User: What surface of the target does this nanobody cover? The target is a DM13 domain-containing protein from Endopterygota.

Target sequence: MPVMQAAYFYVGTSKSPHIGTGSGAVKLRDERGSAAPLRRYRGEGVALALPEGTGLKDIRWLSVWCEEFAVNFGDVRIPPNVEHPRPVRVGALRGVHGVRSDPVVLVDSQTLLVPNFSYDGEAPGQFR

Starting nanobody: EVQLVESGGGLVQAGGSLRLSCVASGITVSNGLLAWYRQPPGNERDWVATIVRDLPFYADSVKGRFTVSRDNAKNTLYLQMNSLEPEDTATYYCWDFKRKIWGQGTLVTVSS

Predicted structure:
Amino acid sequence: MPVMQAAYFYVGTSKSPHIGTGSGAVKLRDERGSAAPLRRYRGEGVALALPEGTGLKDIRWLSVWCEEFAVNFGDVRIPPNVEHPRPVRVGALRGVHGVRSDPVVLVDSQTLLVPNFSYDGEAPGQFR
Amino acid sequence: EVQLVESGGGLVQAGGSLRLSCVASGITVSNGLLAWYRQPPGNERDWVATIVRDLPFYADSVKGRFTVSRDNAKNTLYLQMNSLEPEDTATYYCWDFKRKIWGQGTLVTVSS
């Protein structure tokens, strides 16, 4: 039976993480380039690329977001007006469902590094 | 063309130390996004450590024992491994996140 949860990496331009109107939310492919829902992670280094046309200068947050229940599993805020080309350390992902990481690094204008990323790979599964 | 070449692997007794090297060509280590991975026998490749300029990051299993660093003049990434344990036995690889290129690997065997 397929797992019903669909959590993804998202970035956005709104003050707080959400994927509704005004969020500027963009779904990211995972570290393998896949658009599939996120798997389980157990303290892994993850590099994420923003899609063409989207730059880190406009992004205000990174979230692990569950689409089915419209729930923010965990996020980190990105300060406005961060200058790139130098790597910039921001906060760590914090949340539920085991979502955590070491401080995220804005590596360049389109690359995030999420060191030691964890996620239990589950969302509320009502149909187990 | 980008090439990563690892060296420094070998047989070492538990509690010992070893330093691995990854010599890069075709890219500049100082501006790259390079990492150490390892593949234990019969298992998948696991992330070990990354350094972004002067910011090092480590998997929980190696924190406090391993140190990643680089020498820009030699265009080389290092992994200093101390207090080695048998579970550290693996082939160690250098990885370029952006170009998705692996090195050939260097084998580390830790005997009890």

Expert: Mostly strands, where target Pro87, Val105, Val107 and Leu113 offer hydrophobic surface, bordered by charged Arg89, Asp102 and Asp108. Every structure and verdict here comes from computation, not from measured affinities. Numbering is sequential along each chain, with no antibody scheme. Each mutant is compared with the baseline, the best design so far.

User: Binder Val52 rests on target Pro87, and binder Phe97 on target Gly45, Ala47 and Leu113. Where do Val52 to Arg and Phe97 to Ile stand?

Expert: Far behind in predicted binding, with no reliable pose. Arginine's long, charged side chain may suit this hydrophobic spot poorly.

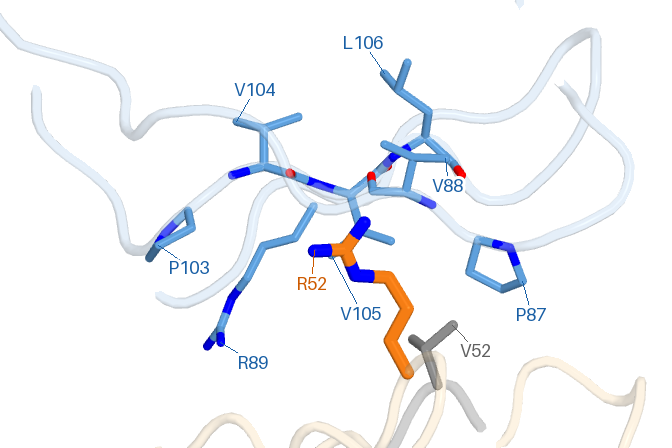
Val52 to Arg, overlaid on the baseline pose near Pro87 and Val105, with the old side chain gray, the new orange and target residues blue. In every panel, a dashed line is a polar contact in that particular model; the text follows the consensus of the predictions, so the two can differ.

User: Label Arg53 to Lys, Leu55 to Glu and Arg99 to Asn. Arg53 touches target Pro87 near Arg86, Leu55 grazes target Arg89, and Arg99 has no lasting contact.

Expert: A predicted loss. Placement becomes uncertain, so contacts cannot explain it.

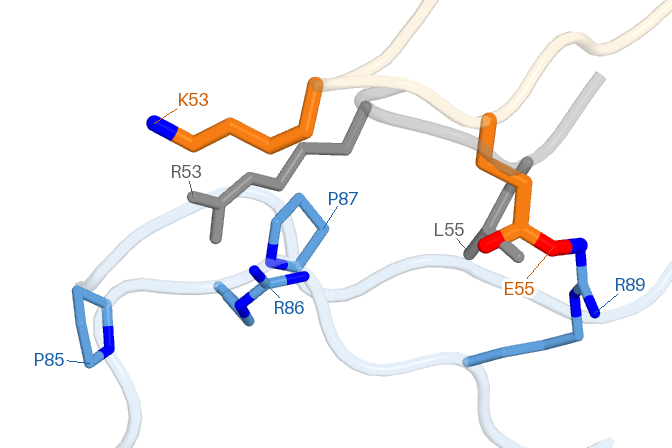
Arg53 to Lys and Leu55 to Glu, near target Arg86, Pro87 and Arg89.

User: Leu33 meets target Val107, while Phe57 covers target Arg89, Val105, Leu113 and Pro115. How does changing both to Tyr affect binding?

Expert: Negatively, by prediction. No dependable pose emerges, perhaps because hydroxyls are costly to bury against nonpolar residues.

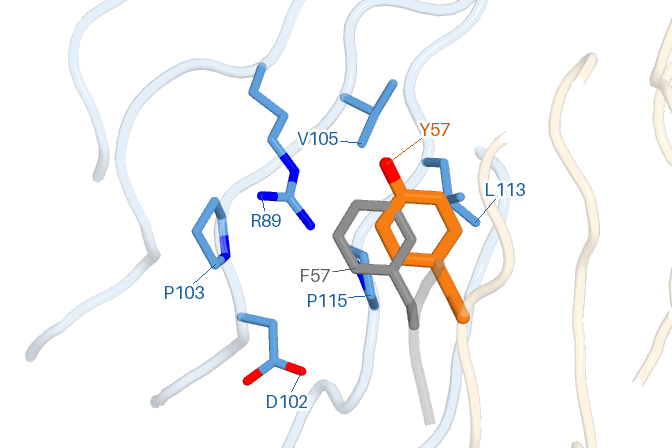
Phe57 to Tyr, near target Val105, Leu113 and Pro115.

User: Val52 and Arg53 both touch target Pro87. Are Val52 to Asp, Arg53 to Lys and Phe57 to Tyr a gain or a loss?

Expert: Neither: predicted binding is similar, but in a different pose. Asp52 nears the like-charged target Asp102, Lys53 loses contact, and Tyr57 meets target Gly45 and Leu113. The baseline stays.

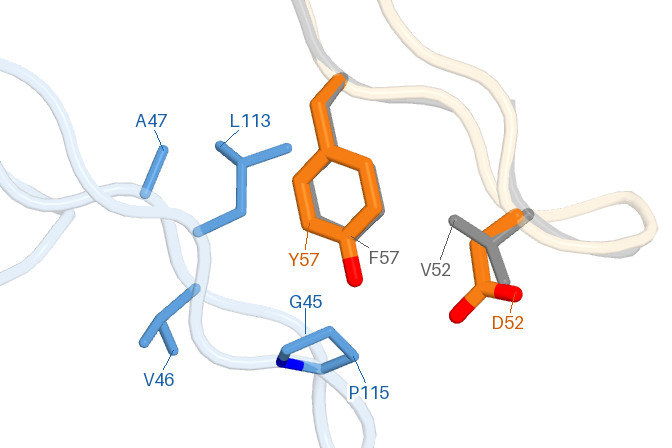
Phe57 to Tyr and Val52 to Asp, with the old binder overlaid on the new pose, near target Gly45 and Leu113.

User: Thr50 brushes target Leu113, and Leu55 target Arg89. Where do Thr50 to Arg, Leu55 to Val and Phe57 to Tyr rank?

Expert: Far behind in the predictions, without a settled pose. Arg50 may force charge against hydrophobic surface.

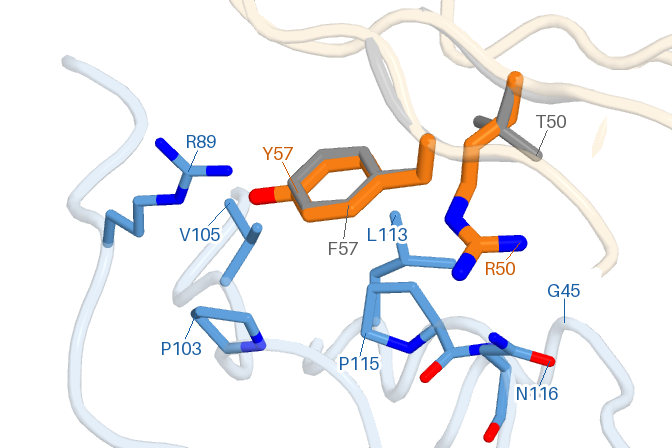
Phe57 to Tyr and Thr50 to Arg, overlaid on the baseline pose near target Leu113 and Pro115.

User: Label Phe57 to Val, Tyr58 to Phe and Lys100 to Arg. Beside Phe57's broad contact, Tyr58 skims target Asp102 and Asn116, and Lys100 skims target Glu31.

Expert: A predicted gain, and all three carry forward. Val57 keeps only Pro115, Phe58 makes a backbone hydrogen bond with Asn116, and Arg100 lies against target Arg32. Binder Leu55 now reaches target Val105, and binder Pro56 forms a backbone hydrogen bond with target Arg89. Removing the ring at 57 may let this loop settle closer.

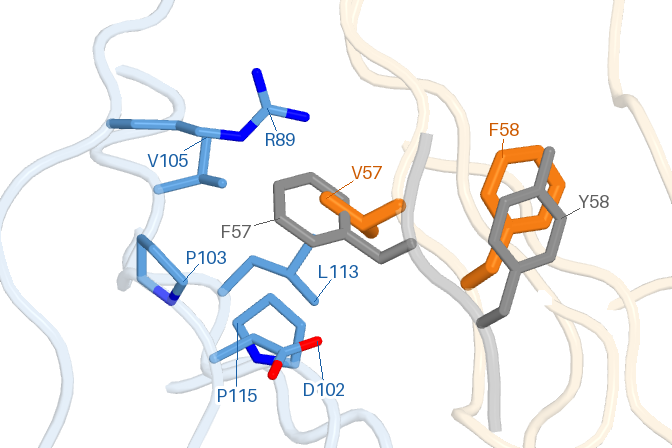
Phe57 to Val and Tyr58 to Phe, near target Arg89, Val105 and Pro115.

User: How do Leu33 to Thr, Val57 to Trp and Arg100 to Glu affect binding? These sites touch target Val107, Pro115 and Arg32, respectively.

Expert: Very negatively, as modelled, leaving no trustworthy pose. Tryptophan may crowd the loop, and threonine offers less hydrophobic surface.

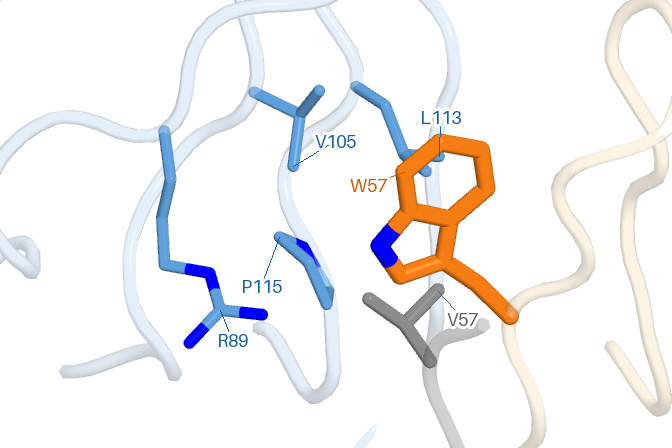
Val57 to Trp, near target Leu113 and Pro115.

User: Leu55 now leans on target Arg89 and Val105. Gain or loss for Leu55 to Gln, Val57 to Thr and Arg100 to Gly?

Expert: A large predicted loss, with placement unresolved. Two hydrophobic contacts turn polar and the side chain meeting target Arg32 disappears; any could contribute.

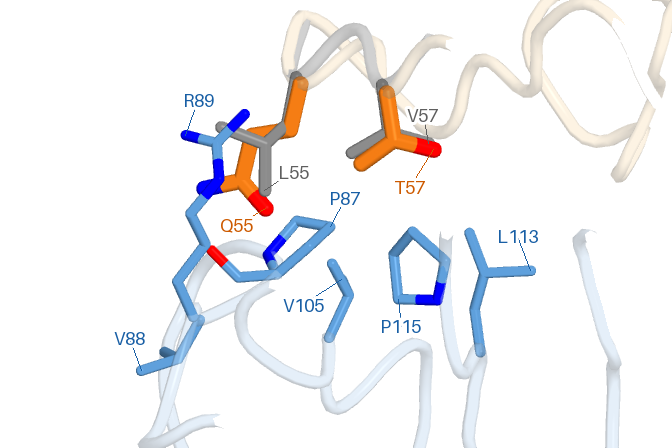
Leu55 to Gln and Val57 to Thr, overlaid on the baseline pose near target Val105 and Pro115.

User: Where do Leu33 to Ile, Leu55 to Tyr and Ala59 to Val stand? The first two flank target Val105 and Val107; Ala59 just reaches target Asn116.

Expert: Far behind in computed binding, with no convincing pose. All remain largely hydrophobic, so shape may be the problem.

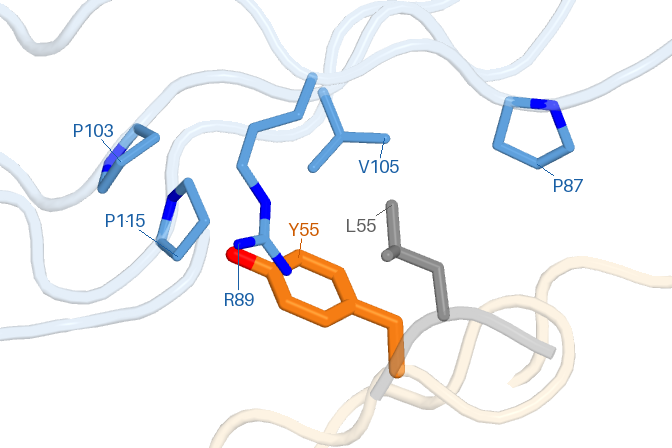
Leu55 to Tyr, near target Pro87, Arg89 and Val105.

User: Label Leu55 to Gln, Val57 to Ile and Phe58 to Trp, at the contacts with target Val105, Pro115 and Asn116.

Expert: A predicted loss, in a shifted pose. Gln55 hydrogen-bonds to target Pro87's backbone, Ile57 moves onto target Pro87, Arg89 and Val105, and Trp58 makes a backbone bond with Arg89. Binder Trp47 leaves target Glu44 and Gly45, a cost the new contacts apparently don't repay.

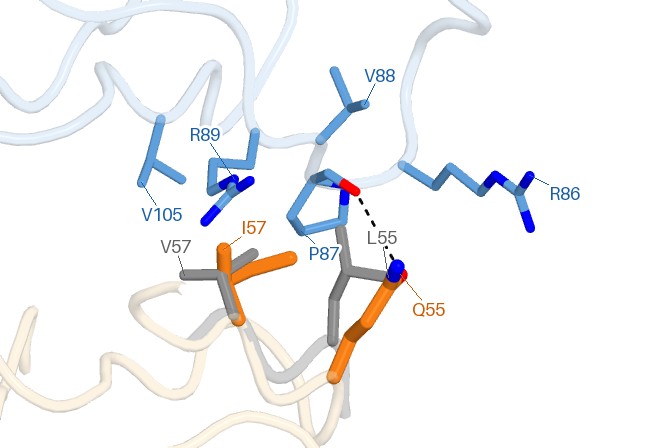
Val57 to Ile and Leu55 to Gln, with the old binder overlaid on the new pose, near target Pro87 and Arg89.

User: Gly32 has no regular contact, and Leu55 touches target Arg89 and Val105. What do Gly32 to Ala and Leu55 to Ile do?

Expert: They improve predicted binding and join the baseline. Ile55 adds target Pro87 and Val88, suggesting its branching fits better. Ala32 still makes no steady contact, though it could stiffen its loop.

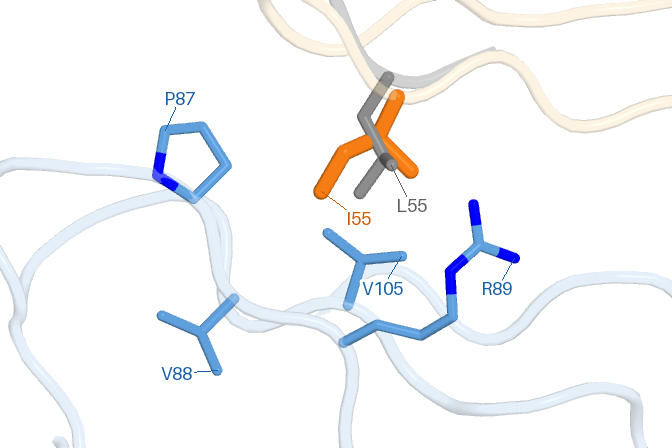
Leu55 to Ile, near target Pro87, Val88, Arg89 and Val105.

User: Besides Ile55's patch, Arg53 touches target Pro87 and Phe58 bonds to target Asn116. Gain or loss for Arg53 to Lys, Ile55 to Tyr and Phe58 to Leu?

Expert: A predicted loss. Lys53 and Leu58 preserve those contacts, but Tyr55 gives up Pro87 and Val88, making the flat ring the likeliest cause.

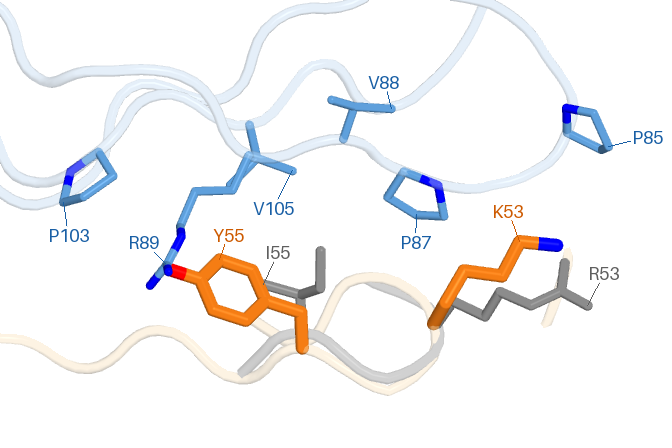
Ile55 to Tyr and Arg53 to Lys, near target Pro87, Val88 and Val105.

User: Lys98 forms a salt bridge with target Asp108 and touches target Thr111. Where does Lys98 to Asn rank, alongside Leu33 to Val at target Val107 and Ala59 to Val near target Asn116?

Expert: Far behind, by prediction, and no pose is credible. Neutral asparagine cannot keep the salt bridge, and Val33 may fall short.

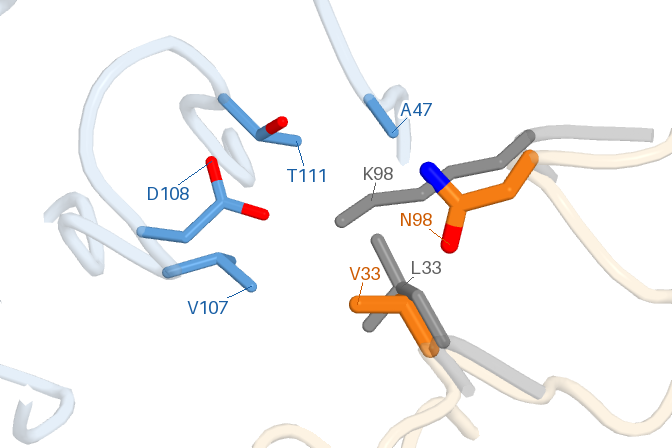
Leu33 to Val and Lys98 to Asn, overlaid on the baseline pose near target Val107 and Asp108.

User: Label Lys98 to Asn paired with Pro56 to Gln. Pro56 now only grazes target Arg89.

Expert: A predicted loss. Gln56 makes a backbone hydrogen bond with Arg89, but Asn98 loses Asp108 and Thr111. The missing charge pair probably matters, though proline's rigidity is gone too.

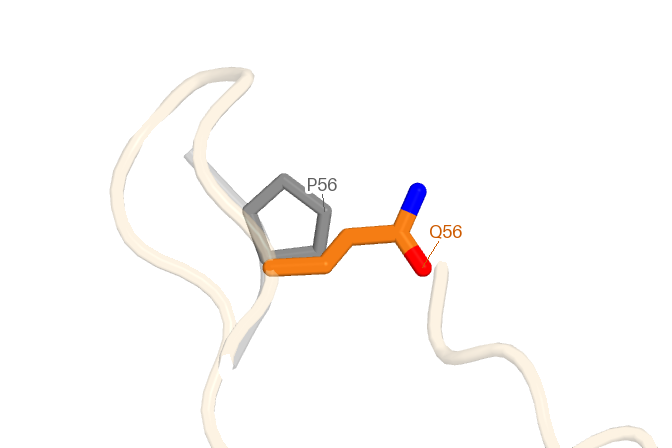
Pro56 to Gln, with no target residue close enough to draw.

User: Arg100 touches target Arg32 and hydrogen-bonds to its backbone and Glu31's. How does Arg100 to Leu affect binding, with Leu33 to Phe and Ile55 to His on the hydrophobic strands?

Expert: Very negatively in the model, which finds no firm pose. Leucine's side chain cannot hydrogen-bond, and both rings may fit poorly.

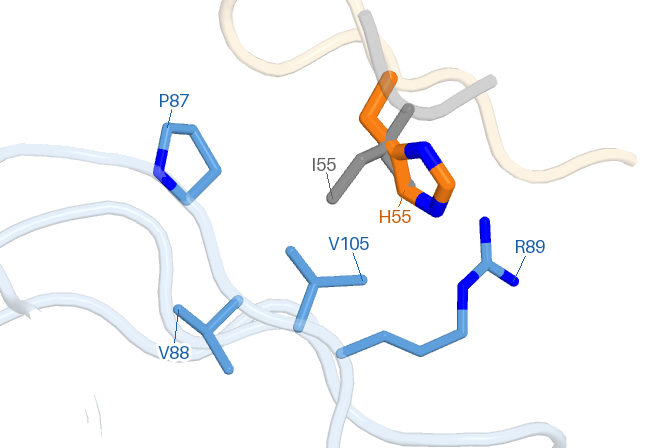
Ile55 to His, overlaid on the baseline pose near target Pro87 and Val105.

User: Leu33, Arg53 and Phe97 touch target Val107, Pro87 and Ala47, respectively. Gain or loss for Leu33 to Met, Arg53 to Gly and Phe97 to Thr?

Expert: A predicted gain, and all three are kept. Met33 spans target Ala47, Val107 and Leu113, while Gly53 and Thr97 retain only glancing contact. Flexible methionine may fill space the Phe97 ring vacates.

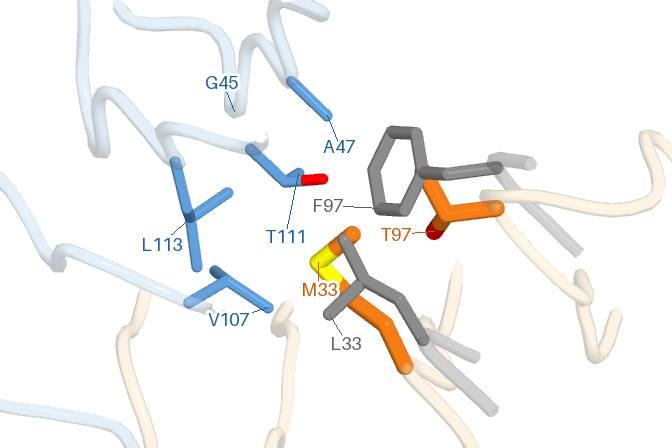
Leu33 to Met and Phe97 to Thr, near target Ala47, Val107 and Leu113.

User: Thr50 sits on target Leu113, Val52 on target Pro87 and Val107, and Arg100 against target Glu31 and Arg32. Where do Thr50 to Trp, Val52 to Ile and Arg100 to Leu stand?

Expert: Behind in predicted binding. Trp50 adds target Gly45 and Val46, and Ile52 adds Leu113, but Leu100 loses its hold. Extra packing apparently fails to replace arginine's contacts, or crowds the interface.

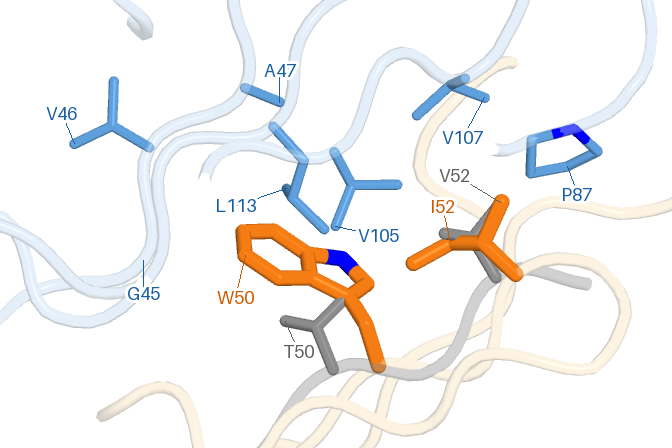
Val52 to Ile and Thr50 to Trp, near target Gly45, Val107 and Leu113.

User: Which design is best overall?

Expert: The mutant that introduces Met33, Gly53 and Thr97. Its predicted binding is far better than the start's, with moderate confidence in the interface.

Final nanobody: EVQLVESGGGLVQAGGSLRLSCVASGITVSNAMLAWYRQPPGNERDWVATIVGDIPVFADSVKGRFTVSRDNAKNTLYLQMNSLEPEDTATYYCWDTKRRIWGQGTLVTVSS

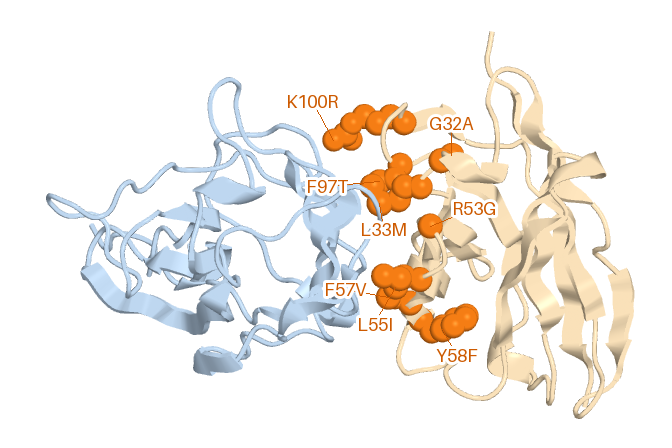
The final complex, with the target pale blue, the binder pale orange and changed side chains as orange spheres.

User: What does this target want from a binder?

Expert: The predictions favor aliphatic side chains over its strands: Met33 against target Ala47, Val107 and Leu113, Val52 against Pro87 and Val107, Ile55 across Pro87 to Arg89 and Val105, and compact Val57 on Pro115. Binder Trp47 covers target Glu44, Gly45, Pro115 and Asn116. At the edges, they favor binder Lys98 and Lys63 pairing with target Asp108 and Asp102, and Arg100 reaching target Glu31's backbone.

They disfavor rings or beta-branched residues at binder position 33, large side chains at 50, polar or aromatic ones at 55, and losing the positive charge at 98 or 100. Because swaps always come in groups, each single-position preference remains an inference.